# Fitting a minibinder to a histidine kinase surface

How does a small protein hold on to a surface that is part oil and part charge? That was the problem posed by a largely helical site on a histidine kinase from Sulfolobaceae, where nonpolar side chains lay among arginines and lysines. Covering nonpolar surface generally pays, whereas stripping water from a charge is costly unless a partner takes its place.

The target, possibly one domain of the full protein, was: MASIVKHLISKNPVSVERGTPVIKAVELMASHNMGSVIITKDGKLAGIITERDVIRGIARGISLNQPVEEFGTMKDLVTVREDDTVYTAVKKMAERNLRHLIVVDRDGNLKGVISVRDIIRESHVLKAISQVEGEEFPGSD

The starting design, a 75-residue minibinder, was: YSEEDREEERRLRRRLLRLIRELEEMYRRGERRSRIRRQIAEAKDVLRRWFDVALDYSEAERFLFRILEVEEALQ

Backbone model:
């Protein structure tokens, strides 16, 4: 019941390296049904690009062939710890007007992304593995 | 986005708001924990159904925050 961020994130975070054209990040968002993609530099967390960032860039007339760092957030990244509660994550999203937070371990290493969409849908797959709960596919798919 | 989808969105929103307000009141008056947990589960379910139609992230976040605030307080 007390949901921890670690239990709601994908084991396989989707990322692209700096310099990757935005169109590739958009393709990943579409194919993985996700609202954001992590930006890495030399395999390490460097930033994040979201659907909102892409929309803003398009509105400004920026080409989708530009690198992801031209659209995404590359500094002052808002994070949560994987051992934080989901409540803490949602509170931080609300306070910062964000739909996605980068999840890190205690050393700052990237562990994934948690989104409003994931929380609302509860990533029932991860919870269903452990037991039957009120959030796990309510109405029992 | 059909007229039926708009009507469903409004119906679910009204139900969701009622469930959340009742949840907050139940907590304030010291309702039984098991009953509060059932209300949380129902509110989350209705939130999910509403979100599937509305796709309004900002409002969904606010609803979710209110539900989770009560859930956290029960810990």
């Amino acid at each position: 019941m007390a949901s921890i961020v670690k239990h709601l994130i994908s084991k396989n975070p989707v990322s692209v390296e700096r310099g990757t054209p935005v169109i590739k990040a958009v393709e990943l968002m579409a194919s993985h049904n996700m609202g954001s993609v992590i930006i890495t530099k030399d395999g390490k967390l460097a930033g994040i690009i979201t659907e909102r960032d892409v929309i803003r860039g398009i509105a400004r007339g920026i080409s989708l062939n530009q690198p992801v760092e031209e659209f995404g957030t590359m500094k002052d990244l808002v994070t949560v710890r994987e051992d934080d509660t989901v409540y803490t994550a949602v509170k931080k999203m609300a306070e910062r007007n964000l739909r996605h937070l980068i999840v890190v371990d205690r050393d700052g290493n990237l562990k994934g992304v948690i989104s409003v969409r994931d929380i609302i849908r509860e990533s029932h797959v991860l919870k269903a593995i452990s037991q039957v709960e009120g959030e796990e596919f309510p109405g029992s798919d | 986005y059909s007229e039926e989808d708009r009507e469903e969105e409004r119906r679910l929103r009204r139900r969701l708001l009622r469930l959340i307000r009742e949840l907050e009141e139940m907590y304030r008056r010291g309702e039984r924990r098991s009953r509060i947990r059932r209300q949380i589960a129902e509110a989350k379910d209705v939130l999910r159904r509403w979100f599937d139609v509305a796709l309004d992230y900002s409002e969904a976040e606010r609803f979710l925050f209110r539900i989770l605030e009560v859930e956290e307080a029960l810990q």

All the structures and binding outcomes here were computed, not measured. Each round compared one replacement with the reference, meaning the best design up to that point. The starting design served as the first reference, although it could not be placed on the target with confidence.

## The helices and their connecting loop

The first round tried D45E, in the binder's second helix, and the computed binding call was no change. Glutamate kept the negative charge and added one methylene of reach. Neither version had a reliable position on the target, which left no contacts to interpret, and Asp45 stayed.

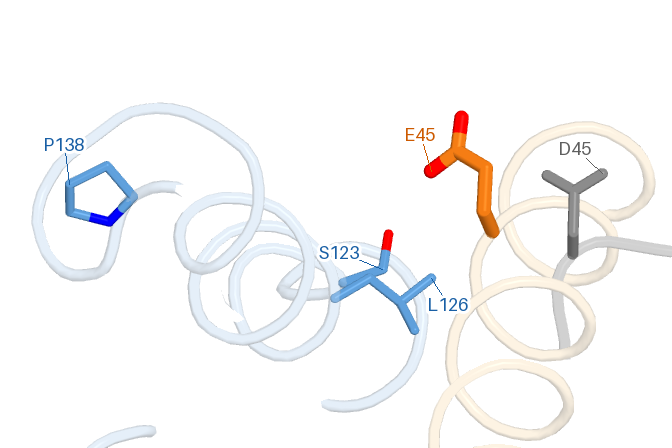
D45E is shown with the old side chain in gray, the new one in orange, and target residues Ser123, Leu126 and Pro138 in blue. Dashes in these pictures mark polar contacts in a single prediction; some don't hold up in repeat predictions, and the text doesn't count them.

The predicted effect of L68W, in the third helix, was weaker binding. Tryptophan is much larger and more rigid than leucine and may have been harder to accommodate, but with both placements uncertain, that remained a guess. The binder kept Leu68.

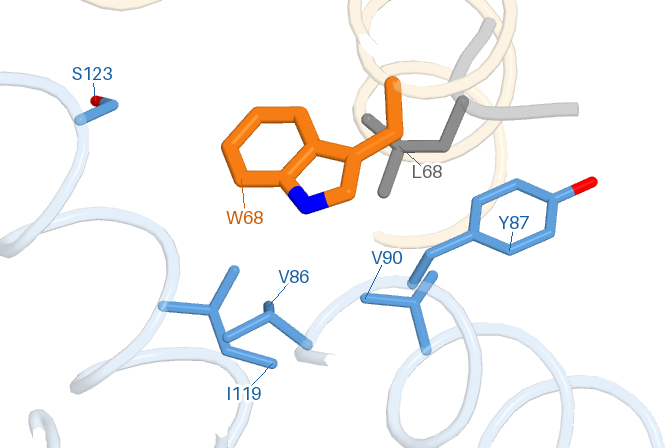
L68W is shown with target residues Val86, Tyr87, Val90, Ile119 and Ser123.

E72Y, a turn farther along, was modelled as binding-neutral. This variant did take up a definite position, with its tyrosine against the target's Ala2, Thr85 and Tyr87 and hydrogen-bonded to the backbone of target Ser3. Plausible contacts alone did not make a better design, and the replacement was set aside.

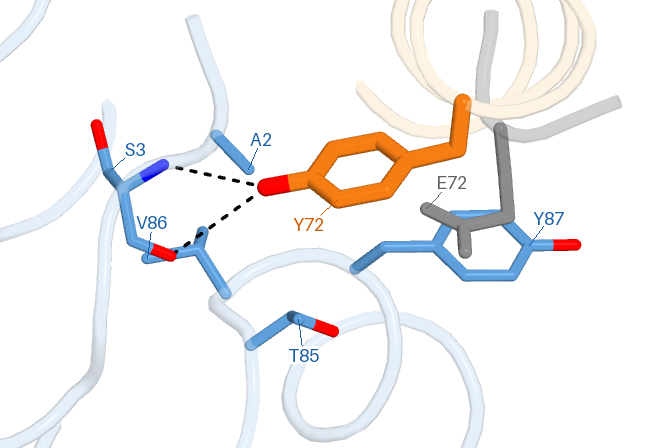
E72Y is shown with target residues Ala2, Ser3, Thr85, Val86 and Tyr87.

Applied to the loop between the second and third helices, Y57H was predicted to be highly beneficial for binding. Where the starting design had been uncertainly placed, this one settled onto the target, yet His57 only grazed the target's Arg99. So light a contact did not explain so large a gain. Perhaps the smaller ring relieved crowding or let the loop take a more suitable shape. The Y57H design became the reference.

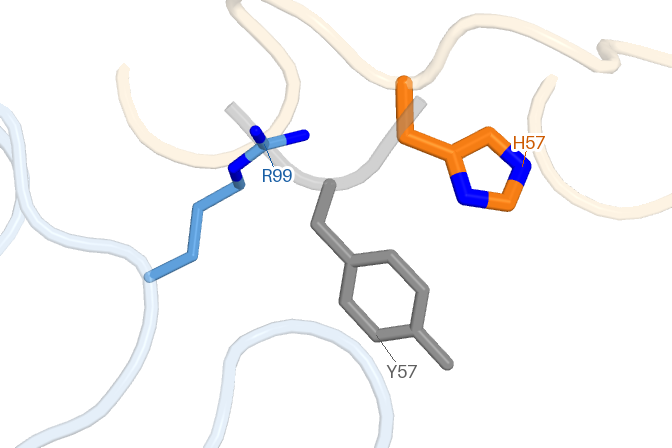
Y57H is shown beside target Arg99, with the old binder laid onto the new pose.

## The second helix and the start of the third

Predicted affinity after R49L, in the second helix, stood level with that of the reference. The binder shifted, but neither arginine nor leucine kept up any contact with the target. That probably explained why trading a charge for a nonpolar group mattered so little. Arg49 was retained.

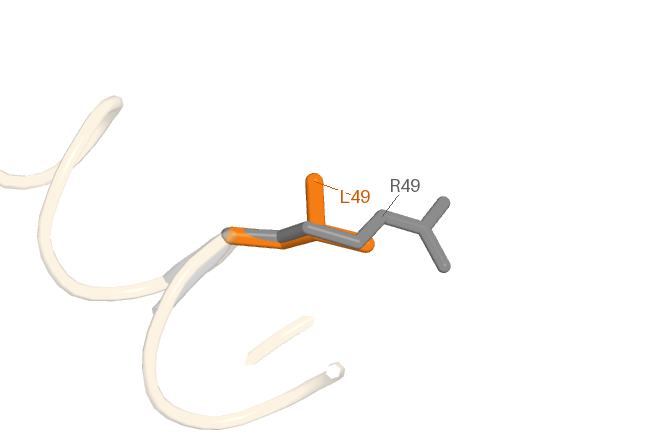
R49L is shown with the old binder laid onto the new pose and no target residue near enough to draw.

For R62M, in the third helix, the computed call was a loss. The binder's Arg62 had made a hydrogen bond to Asn97 in a target loop, whereas methionine only brushed target Ala94, and the binder moved. A methionine side chain has no comparable hydrogen-bond donor, so the replacement seemed to give up a polar contact for little in return. It was dropped.

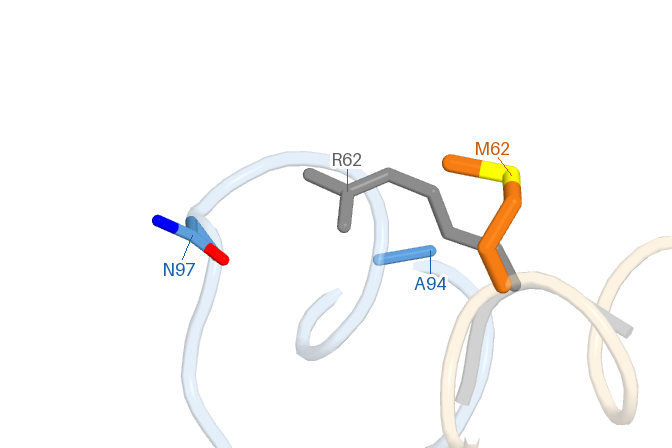
R62M is shown with target residues Ala94 and Asn97.

Back in the second helix, L47F was expected to make binding neither stronger nor weaker. Leucine had rested on the target's Ile120, and phenylalanine reached Val116 as well. As the binder repositioned, its Phe51, Glu61 and Leu64 also met target Val116, while its Phe65 lost touch with target Val90. The gains and the costs may have cancelled, and Leu47 stayed.

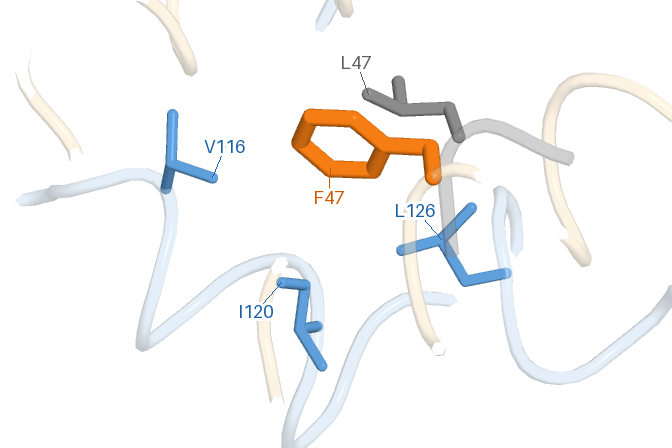
L47F is shown with target residues Val116, Ile120 and Leu126.

A60I, near the start of the third helix, was a large predicted loss for binding. Alanine had just reached the target's Val116 and Ile120, and isoleucine packed against both, which sounded like a good chemical match. Farther along the helix, however, the binder's Leu68 lost its contact with target Tyr87. One reading was that the branched side chain acted as a wedge where the helix needed to lie close. Ala60 was kept.

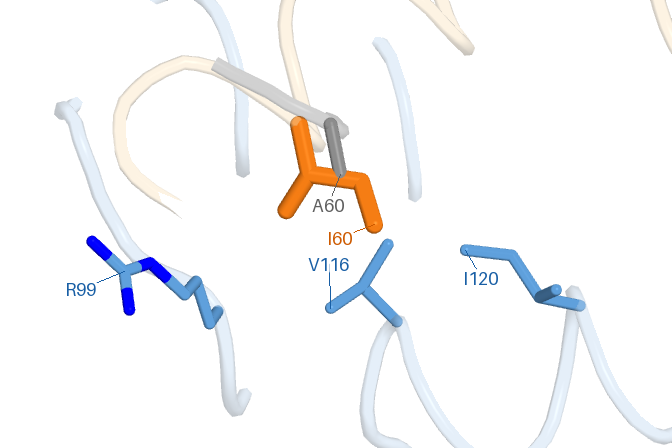
A60I is shown with target residues Arg99, Val116 and Ile120.

## Beside the target's arginines

Applied to the second helix, F51D was predicted to be detrimental to binding. The phenylalanine had lain across the target's Arg117, Ile120 and Arg121; aspartate, in a shifted complex, kept only Ile120. Why would an acid not suit two arginines? Arginine also offers a hydrocarbon stem and a flat charged group, both good partners for an aromatic ring. Aspartate formed no salt bridge and probably could not make up for that broad packing, so Phe51 remained.

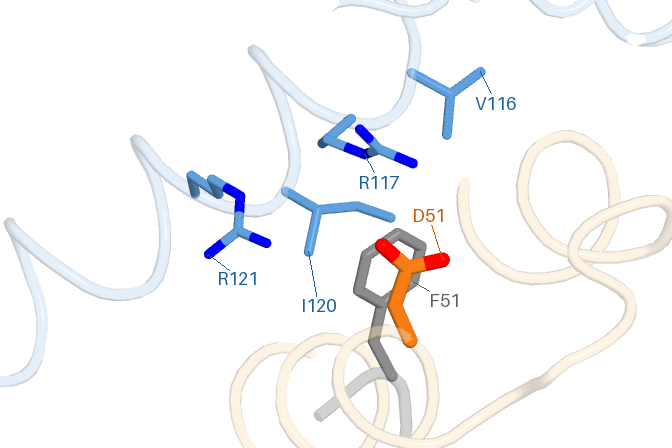
F51D is shown with target residues Val116, Arg117, Ile120 and Arg121.

Computed affinity after E61W, early in the third helix, stood far below that of the reference. Glutamate had sat against the target's Met93 and Arg99, but with tryptophan the binder could no longer be placed reliably. The double ring may have been too bulky for the space, and it was not carried forward.

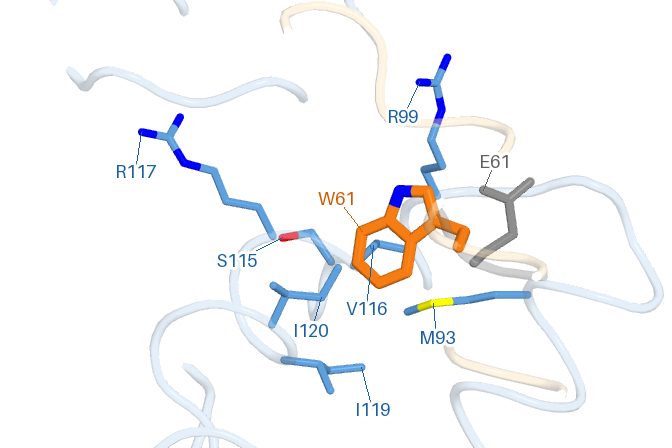
E61W is laid onto the earlier design's pose, with target residues including Met93, Arg99, Val116 and Ile120.

The modelled binding call for R48K, in the second helix, was no change. Arginine had packed against target Ile120, while lysine, after a shift of the binder, only skimmed target Ile120 and Arg121. Both are long, flexible and positively charged, and the closer contact apparently counted for little. Arg48 stayed.

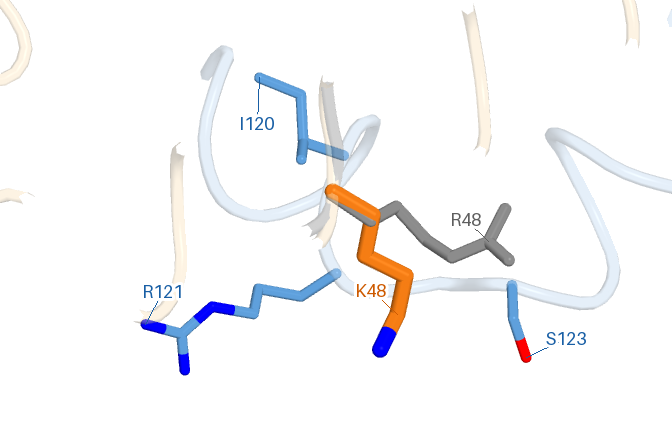
R48K is shown with target Ile120, Arg121 and Ser123, with the old binder laid onto the new pose.

The expected effect of E61Y was much weaker binding. The glutamate's contacts with target Met93 and Arg99 again gave way to an uncertain placement. With tyrosine behaving like tryptophan, it seemed more likely that this spot had no room for a large aromatic ring. The reference was unchanged.

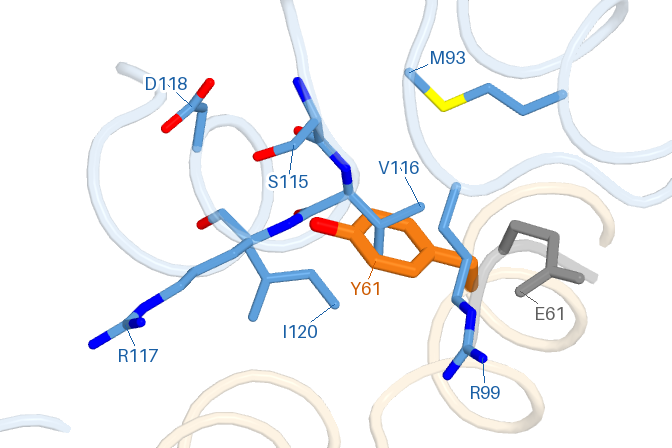
E61Y is laid onto the earlier design's pose, with target residues including Met93, Arg99, Val116 and Arg117.

D52M, toward the end of the second helix, was a large loss for predicted binding. Aspartate had formed a salt bridge with the target's Arg121. Methionine still lay against that arginine but could not answer its charge, and the binder shifted. This suggested that the charge pairing mattered more than mere contact, and Asp52 was kept. One target arginine thus appeared to want two kinds of partner, a ring from binder position 51 and an acid from position 52.

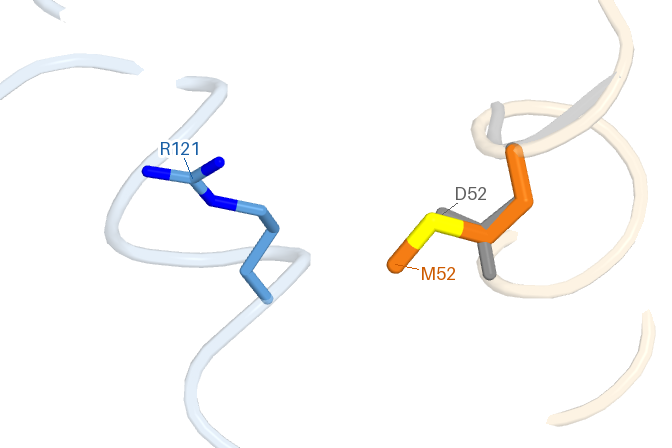
D52M is shown beside target Arg121, with the old binder laid onto the new pose.

Applied to the third helix, E61P was predicted to be beneficial for binding. Proline kept the glutamate's contacts with target Met93 and Arg99 and added Ala94 and Val116. The binder moved, giving up the hydrogen bond from its Arg62 to target Asn97 and the packing of its Phe65 on target Val90.

Proline usually disrupts the middle of a helix, but it is often welcome in the first turn, where no backbone NH is needed for a helical hydrogen bond. Its compact ring may have fitted where the aromatics could not, while also stiffening the start of the helix. Y57H/E61P became the reference.

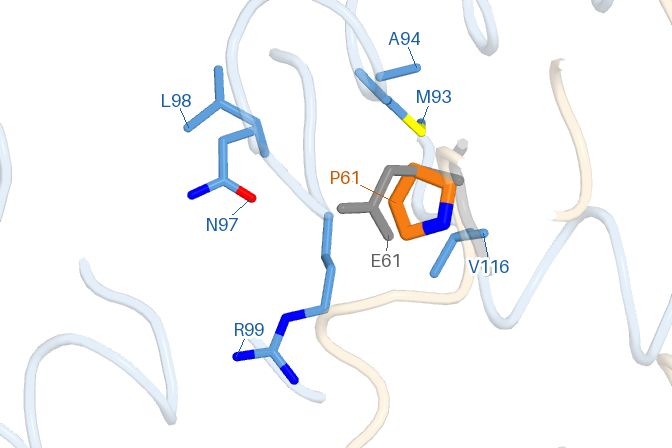
E61P is shown with target residues Met93, Ala94, Asn97, Leu98, Arg99 and Val116.

## The nonpolar patch and its surroundings

Predicted affinity after L64R, in the third helix, stood far below that of the new reference. Leucine had nestled against the target's Val90 and Ile119, and with arginine the binder had no dependable position. Forcing a charge against those two hydrocarbon side chains was the probable cause. Leu64 stayed.

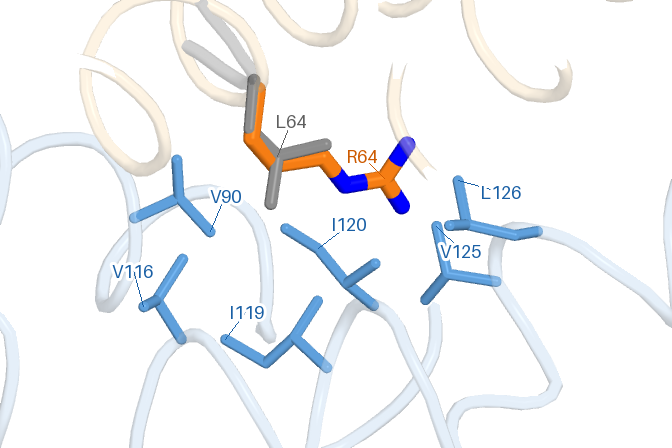
L64R is laid onto the earlier design's pose, with target residues including Val90, Val116, Ile119 and Ile120.

For R37Y, early in the second helix, the computed call was no change. Although the binder shifted, neither side chain made lasting contact with the target. As at position 49, there seemed to be little at stake away from the interface, and Arg37 was retained.

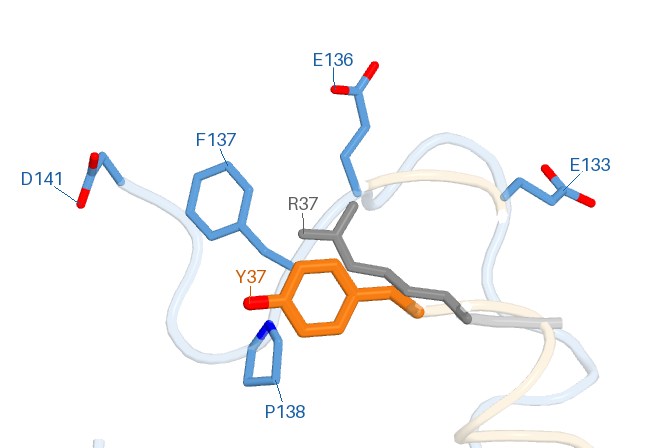
R37Y is shown with target residues Glu133, Glu136, Phe137, Pro138 and Asp141.

S58A, in the loop leading into the third helix, was expected to leave binding neither stronger nor weaker. Serine had lightly touched the target's Arg52, Asn97 and Arg99, and alanine still grazed the latter two. The hydroxyl apparently contributed little, but removing it offered no advantage, so Ser58 remained.

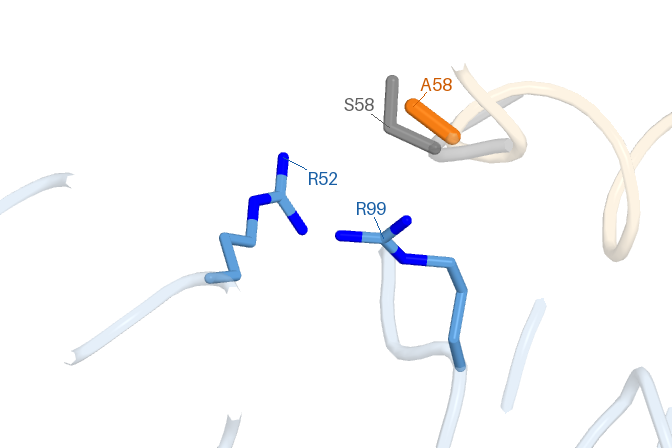
S58A is shown with target residues Arg52 and Arg99.

E72L, near the end of the third helix, was a predicted loss for binding. Both glutamate and leucine packed against target Tyr87, so although the binder shifted, the contacts did not explain the result. A polar group may suit this edge of the site. That would also fit the neutral outcome for tyrosine, though it came from an earlier reference. Glu72 was kept.

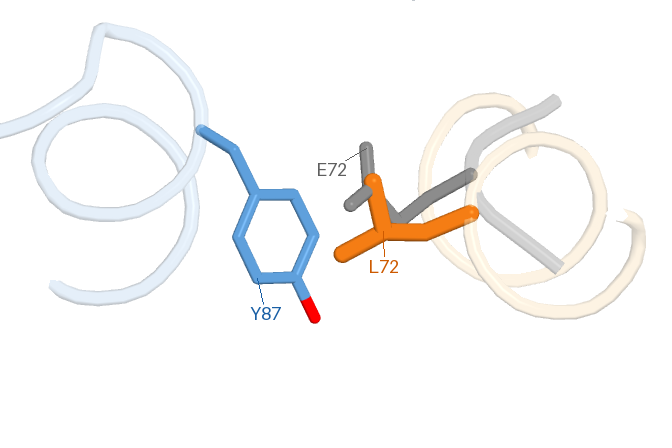
E72L is shown beside target Tyr87.

## The interface as a whole

The best design in the series was Y57H/E61P. It was predicted to bind far better than the starting design, and its interface was modelled with confidence.

Its sequence was: YSEEDREEERRLRRRLLRLIRELEEMYRRGERRSRIRRQIAEAKDVLRRWFDVALDHSEAPRFLFRILEVEEALQ

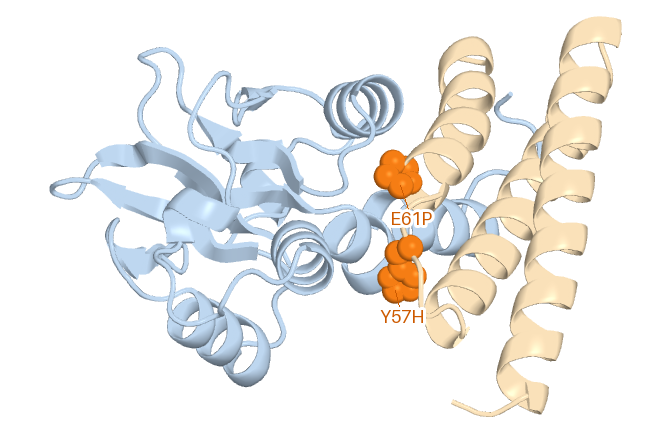
The whole final complex is shown with the target in pale blue, the binder in pale orange, and the side chains changed by Y57H/E61P as orange spheres.

So what did this target want? On the binder's second helix, the predictions favored an aromatic ring at position 51, spanning target Arg117, Ile120 and Arg121, and an acid at 52 to pair with Arg121. The binder's Leu47 and Arg48 covered target Ile120 and tolerated replacements of similar character. Its Lys44 met target Leu126 but was never varied.

On the third helix, they favored a small residue at 60 against target Val116, a compact proline at 61 beside target Met93, Ala94, Arg99 and Val116, and a nonpolar side chain at 64 for target Val90 and Ile119. The binder's Phe65, also never varied, joined Leu68 and Glu72 around target Tyr87. In the connecting loop, histidine was strongly preferred to tyrosine at 57, for reasons the contacts left open.

The predictions argued against extra bulk at binder positions 60 and 68, large aromatics at 61, an acid at 51 and a positive charge at 64. They also disfavored the nonpolar replacements tried at 52, 62 and 72, although 62 was tested only while it still had its hydrogen bond. Overall, they favored a close fit of modestly sized side chains over the nonpolar patch, with a ring and an acid to meet the arginines beside it.